Substitutions in a minibinder directed at a putative secreted protein from Rhodobacterales

The target was a putative secreted protein from Rhodobacterales, possibly a single domain of it. Its site comprised arginine-rich strands, adjoining loops and a short helical segment.

Target sequence: MSDNLTRRHALALTLAAPLVLRLSPAGATPETMRLAIEEFTRGAPVEQAAEGAIELKIPLLVENGNSVPLSVRVTSPMTPEDHVEEVAIFNEVNPLPDTVRFRFTPRSGTARADTRIRLNGTQRVHAVARLSDGRHIETYVHVTVTAPACREV

Starting 88-residue minibinder: EEEFEDPEELYEKLEELIKKGKVKEFAKLMLDQFGVEIEILGEIDGENPVTIQVPLKFKNGKILRLRVRFIFEDGELVDVKILKKEIV

A model of the two together, with the target as the first chain:
């Protein structure tokens, strides 16, 4: 009969230990995106890119966000004195605000990458580029994501 | 670390690393030679291809153009493929 008491105490101890202080990520928001950008830039100012300085190409209307093409190119001579060091892609509503980062040097010849990303809903997708002179420039594209609507025949 | 004077030599090293399945060494060599690195941080789940196209000018005037696909699973690089190679 004493075995029942011992088992109850062990069970209570087990249940109490696993529940300690687990915070689930809330997902990206414009505020968490702003903080992620600030971390990437190490607190340096971010300027709006001049027209044509960053080409961020994403379809403006996407029916399914599971595999969205993205192309980014930053205009630069890519010389040792004047080049793009890094381009980071950020989002406002996915589980994490950080998406992908591309690092470049003058030997890369161009600051261009193509990929496919997931978009969990309608949002702005930001590209932030770090330049060799320490400046950061940004642009964004507003992407509308609708629910899947394809019906099979 | 190593500077290549011949685009064919670099290409052959990259292909050797692919054949041996040494994806991290491939990525390091790409970083060392082309200065390109990819970091997956978020919403690219499962097999998410990242394709880059790099022209690398060599001192002898030759240009090595590569179109490279990096394949990630759960943010880790698991495979690489050279989709196209040209020397001009």
């Amino acid at each position: 009969m004493s075995d029942n008491l011992t088992r109850r105490h062990a069970l209570a101890l087990t249940l109490a230990a696993p529940l300690v202080l687990r915070l689930s990520p809330a997902g990206a928001t414009p505020e968490t995106m702003r903080l992620a950008i600030e971390e990437f830039t190490r607190g340096a100012p971010v300027e709006q890119a001049a027209e044509g300085a960053i080409e961020l190409k994403i379809p403006l209307l996407v029916e399914n966000g599971n595999s969205v093409p993205l192309s980014v190119r930053v205009t630069s001579p890519m010389t040792p004195e004047d080049h793009v060091e890094e381009v980071a892609i950020f989002n406002e509503v996915n589980p994490l605000p950080d998406t992908v980062r591309f690092r470049f040097t003058p030997r890369s010849g161009t600051a261009r990458a193509d990929t496919r990303i997931r978009l969990n809903g309608t949002q702005r997708v930001h590209a932030v580029a770090r330049l060799s002179d320490g400046r950061h420039i940004e642009t964004y594209v507003h992407v509308t994501v609708t629910a899947p609507a394809c019906r099979e025949v | 670390e190593e500077e290549f004077e011949d685009p064919e030599e670099l290409y052959e090293k990259l292909e050797e690393l692919i054949k041996k399945g040494k994806v991290k060494e491939f990525a390091k060599l790409m970083l060392d030679q082309f200065g390109v690195e990819i970091e997956i941080l978020g919403e690219i789940d499962g097999e998410n291809p990242v394709t880059i196209q790099v022209p690398l000018k060599f001192k002898n005037g030759k240009i090595l153009r590569l179109r490279v696909r990096f394949i990630f699973e759960d943010g880790e690089l698991v495979d690489v493929k050279i989709l196209k190679k040209e020397i001009v």

All structures and binding outcomes were computed, and none came from measurement. Each variant was built on the best design so far and compared with it, and all substitutions were in the binder.

The first variant carried p.Thr51Ile in the second strand, where threonine shared a backbone hydrogen bond with target Asp114. It was predicted to bind better than the starting design and was kept. Isoleucine preserved that bond while contacts elsewhere rearranged, with binder Val36 meeting target Ser108 and binder Val50 leaving target Thr115. A more hydrophobic side chain may have steadied the strand, although the local contacts offered no explanation.

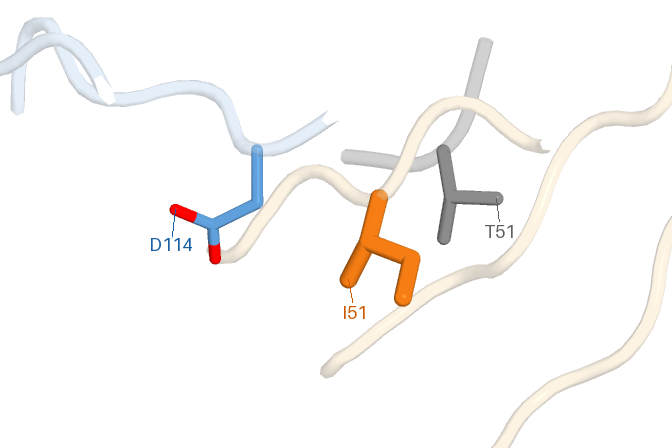
The p.Thr51Ile substitution, with the old side chain in gray, the new one in orange and target Asp114 in blue. Throughout, dashed lines are the polar contacts of just the one model drawn; the discussion ignores those that don't recur across predictions.

Next, p.Leu41Lys and p.Gly42Glu altered the loop between the strands. Both original residues paired with the backbone of target Thr99, and leucine lay against target Asp98, Thr99 and Arg101. Predicted binding was better, and both substitutions were carried forward. Lys41 kept those contacts despite the like charge of Arg101, while Glu42 touched and hydrogen-bonded to target Asn94. This polar contact may have helped, but neither substitution was tested alone.

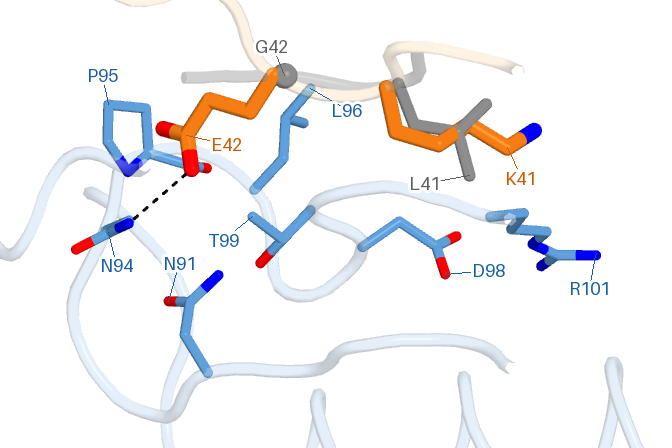
The p.Leu41Lys and p.Gly42Glu substitutions with target residues including Asn94, Asp98, Thr99 and Arg101.

The same loop then received p.Lys41Ser and p.Ile44Lys. Lys41 had rested along target Asp98 to Arg101, and Ile44 against target Arg116, Ile117 and Arg118. This variant was predicted to bind far worse and was discarded. The binder shifted, Ser41 packed against Asp98 alone, and Lys44 hydrogen-bonded to target Thr115 and the Arg116 backbone. Lost packing and a positive charge placed near arginines were plausible causes, though the substitutions could not be separated.

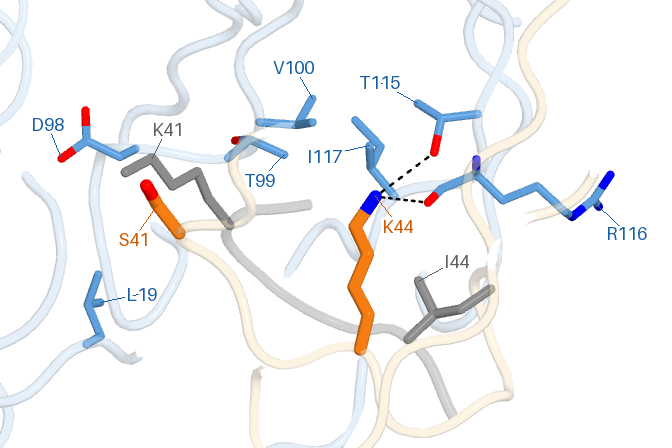
The p.Lys41Ser and p.Ile44Lys substitutions with target residues including Asp98, Thr99, Thr115 and Arg116.

In the second strand, p.Pro49Glu replaced a proline that touched target Arg116 and hydrogen-bonded through its backbone to target Thr115. Predicted binding was about the same, so proline stayed. Glutamate kept the backbone bond and formed a salt bridge with Arg116, which perhaps only compensated for the lost proline packing.

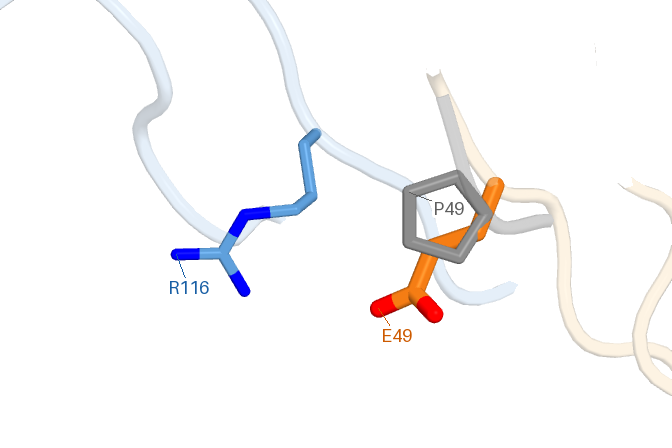
The p.Pro49Glu substitution beside target Arg116.

The p.Glu39Tyr substitution lay in the first strand. Here glutamate paired with the backbone of target Arg101, formed a salt bridge with target Arg103 and sat near the like charge of target Glu86. The variant was predicted to bind worse and was dropped. Tyrosine retained the pairing, lay against both arginines and hydrogen-bonded to Arg103, while binder Asn48 lost its bond to target Thr115. The bulky ring may have been poorly accommodated.

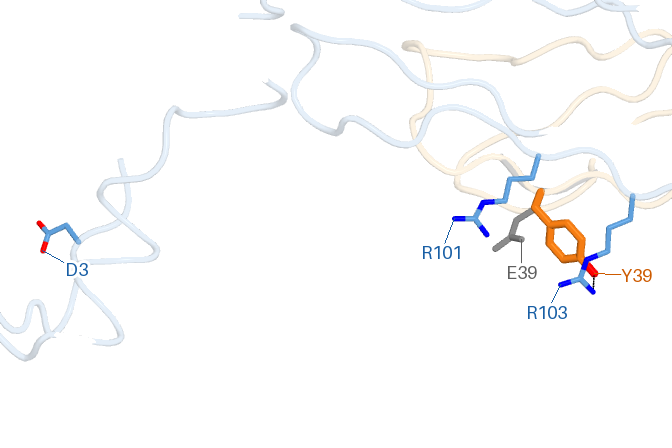
The p.Glu39Tyr substitution with target Asp3, Arg101 and Arg103.

One position along, p.Ile40Val shortened a side chain that only grazed target Thr99 and Val100. Modelled binding hardly changed, and isoleucine was retained. Valine made equally marginal contact, suggesting that the missing methyl group contributed little.

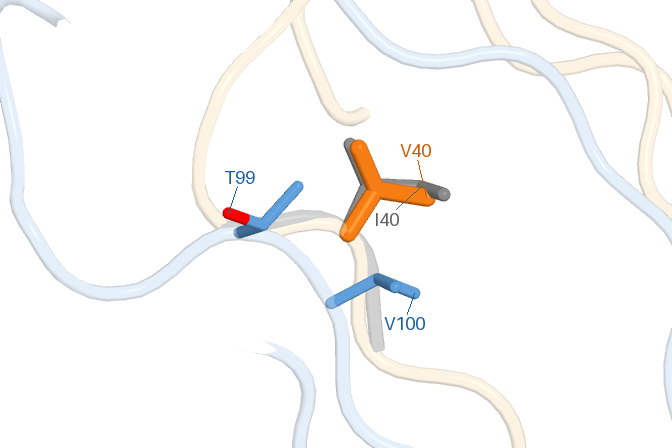
The p.Ile40Val substitution near target Thr99 and Val100.

With p.Gln53Ile, the second strand lost a glutamine whose backbone hydrogen-bonded to target Thr110. Far worse binding was predicted, and the variant was rejected. Isoleucine merely brushed target Thr110, Arg112 and Asp114, and binder contacts with target Ser108, Thr115 and Ile117 were also lost. A branched, nonpolar side chain probably suited this polar patch poorly.

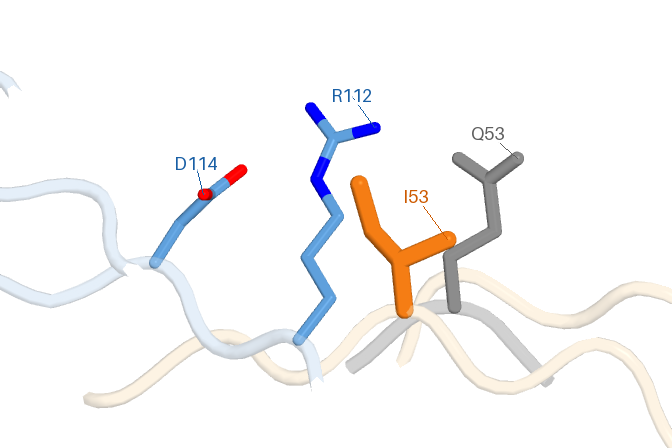
The p.Gln53Ile substitution with target Arg112 and Asp114.

Farther along that strand, p.Pro55Gln replaced a proline resting on target Gly109 and Thr110. The variant was predicted to bind far better and became the best design so far. Gln55 stayed against Gly109 and formed a main-chain hydrogen bond with target Ser108. Binder Ile52 also settled onto target Phe102, although binder Asp32 and Gly35 lost backbone bonds. Unlike proline, glutamine has a backbone NH to donate, which may have let the strand pair more fully with the target.

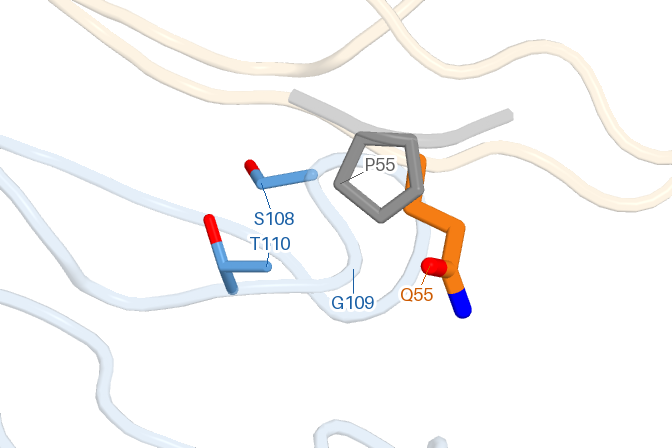
The p.Pro55Gln substitution with target Ser108, Gly109 and Thr110.

The neighbouring p.Leu56Val affected a leucine that leaned against target Arg107. Predicted binding was worse, so leucine remained. Valine scarcely reached the arginine, suggesting that it was too short to maintain a useful contact.

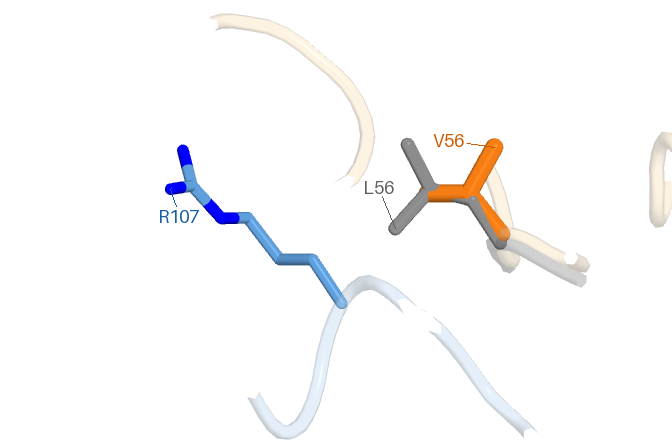
The p.Leu56Val substitution beside target Arg107.

In the second helix, p.Phe34Asn replaced a residue whose backbone hydrogen-bonded to target Thr105 and Ser108. This variant was predicted to bind far worse and was set aside. It could not be placed reliably on the target, leaving its contacts unknown. Because the original bonds used the backbone, the aromatic ring may have served to hold the helix in position.

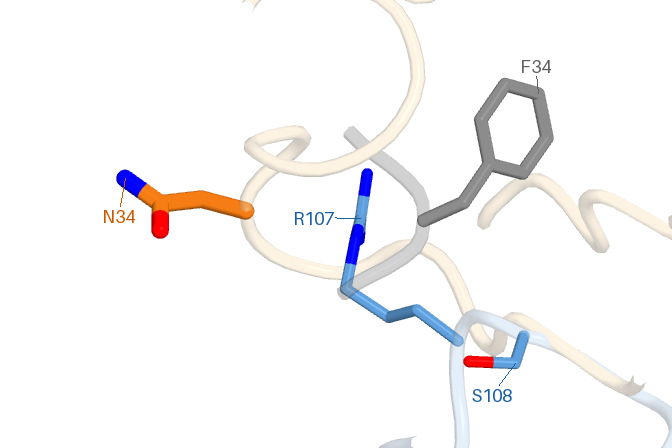
The p.Phe34Asn variant overlaid on the earlier design's pose, with target Arg107 and Ser108.

The adjacent p.Gln33Glu changed a glutamine whose backbone hydrogen-bonded to target Arg107. The variant was predicted to bind about equally well and was not adopted. Glutamate kept that bond and added a salt bridge to Arg107, whose benefit may have been offset by the cost of removing water from the charges.

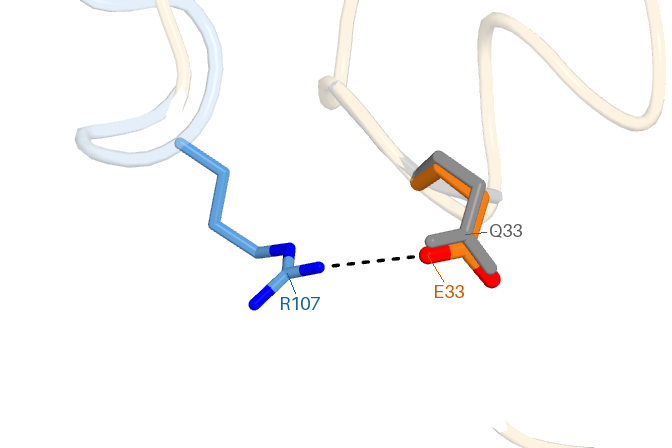
The p.Gln33Glu substitution beside target Arg107.

Near the amino terminus, p.Glu2Leu removed a glutamate in faint contact with target Arg107. Predicted binding was essentially unchanged, and glutamate stayed. Leucine made no consistent contact with the target, as might be expected at a peripheral position.

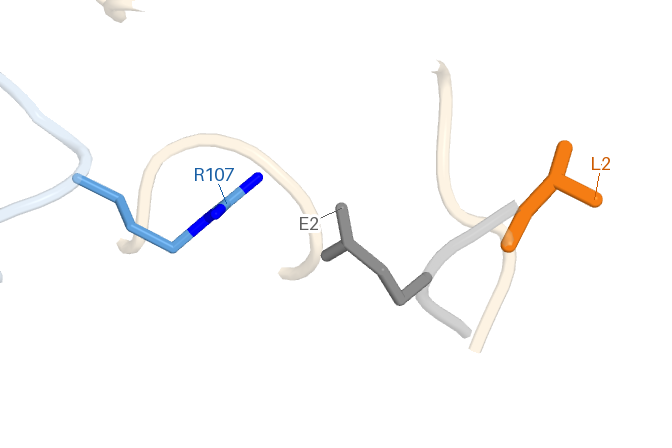
The p.Glu2Leu substitution with target Arg107.

Another variant combined p.Ile51Val and p.Leu56Gln, at residues that respectively paired with the target Asp114 backbone and lay against target Arg107. It was predicted to bind much like the best design so far, and neither substitution was kept. Val51 preserved the pairing, and Gln56 hydrogen-bonded to the Arg107 backbone. Valine may have been hydrophobic enough at position 51, and glutamine long enough at position 56, although opposing effects could also have cancelled.

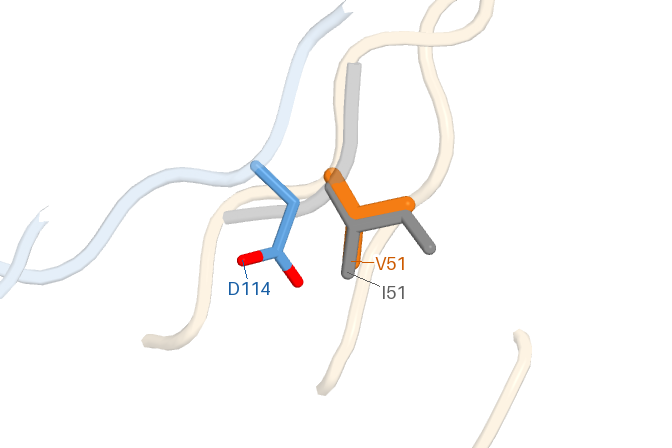
The p.Ile51Val substitution beside target Asp114.

The p.Gln55Glu substitution introduced a charge where glutamine bonded to the target Ser108 backbone and touched target Gly109. No appreciable change in binding was predicted, and glutamine was retained. Glutamate made main-chain hydrogen bonds with both target residues, supporting the inference that the backbone mattered more here than the side chain.

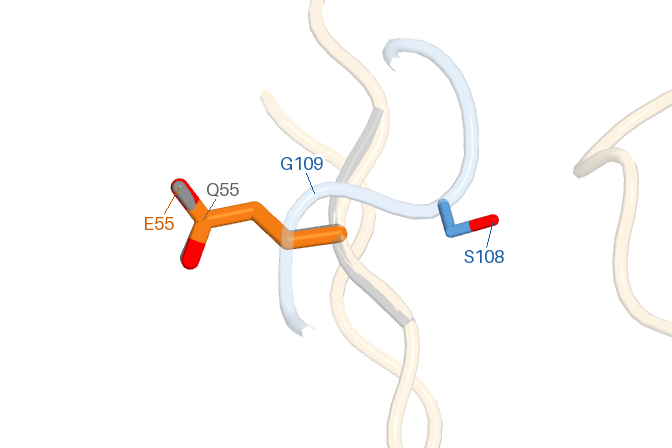
The p.Gln55Glu substitution with target Ser108 and Gly109.

Back in the first strand, p.Glu39Ala truncated the glutamate that paired with target Arg101 and formed a salt bridge with target Arg103. Predicted binding stayed level, and the substitution was not carried forward. Alanine kept only the backbone pairing. The salt bridge thus seemed dispensable, perhaps because repulsion from target Glu86 disappeared with it, and the earlier tyrosine result more likely reflected bulk than lost charge.

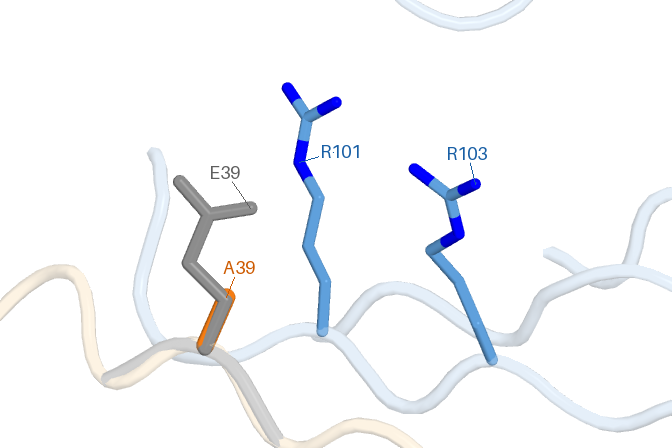
The p.Glu39Ala substitution with target Arg101 and Arg103.

The p.Pro49Glu substitution was then combined with the reversion p.Ile51Thr. Proline had rested on target Arg116, and isoleucine had paired with the target Asp114 backbone. The combination was predicted to bind far worse and was discarded. No dependable bound arrangement emerged. Since p.Pro49Glu alone had been neutral in an earlier background, the loss of isoleucine was a likely contributor, though the substitutions may have weakened the strand jointly.

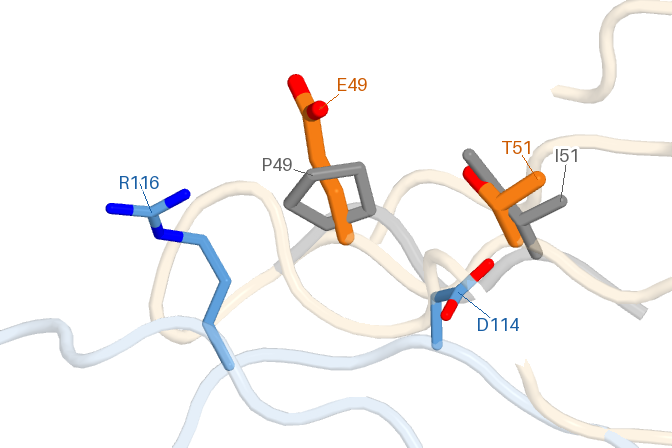
The variant carrying p.Pro49Glu and p.Ile51Thr overlaid on the earlier design's pose, with target Asp114 and Arg116.

The best design overall carried p.Leu41Lys, p.Gly42Glu, p.Thr51Ile and p.Pro55Gln. It was predicted to bind far better than the starting design, and its interface was modelled with confidence.

Final sequence: EEEFEDPEELYEKLEELIKKGKVKEFAKLMLDQFGVEIEIKEEIDGENPVIIQVQLKFKNGKILRLRVRFIFEDGELVDVKILKKEIV

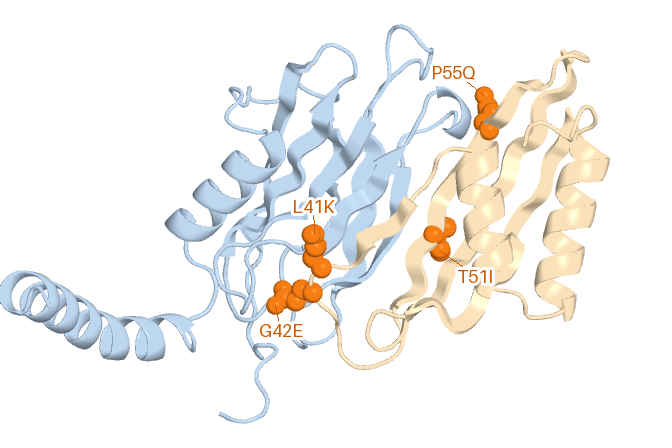
The whole final complex, with the target in pale blue, the binder in pale orange and side chains that differ from the start as orange spheres.

Taken together, the predictions favored a binder that paired its backbone with two stretches of the target. Binder Glu37, Glu39, Lys41 and Glu42 ran along target Thr99 to Arg103, while binder Ile51 and Gln55 bonded to target Asp114 and Ser108. Nonpolar side chains supported this pairing, with binder Ile38 and Ile52 on target Phe102, and binder Ile44 on target Arg116 to Arg118. The favored binder residues were phenylalanine at 34, lysine and glutamate together at 41 and 42, isoleucine or possibly valine at 51, glutamine at 53, glutamine or glutamate at 55, and a side chain at 56 long enough to reach target Arg107. The predictions disfavored asparagine at 34, a bulky ring at 39, serine at 41 combined with lysine at 44, threonine at 51, isoleucine at 53, proline at 55 and valine at 56. Despite the site's many arginines, added salt bridges at binder positions 33 and 49 brought no predicted gain.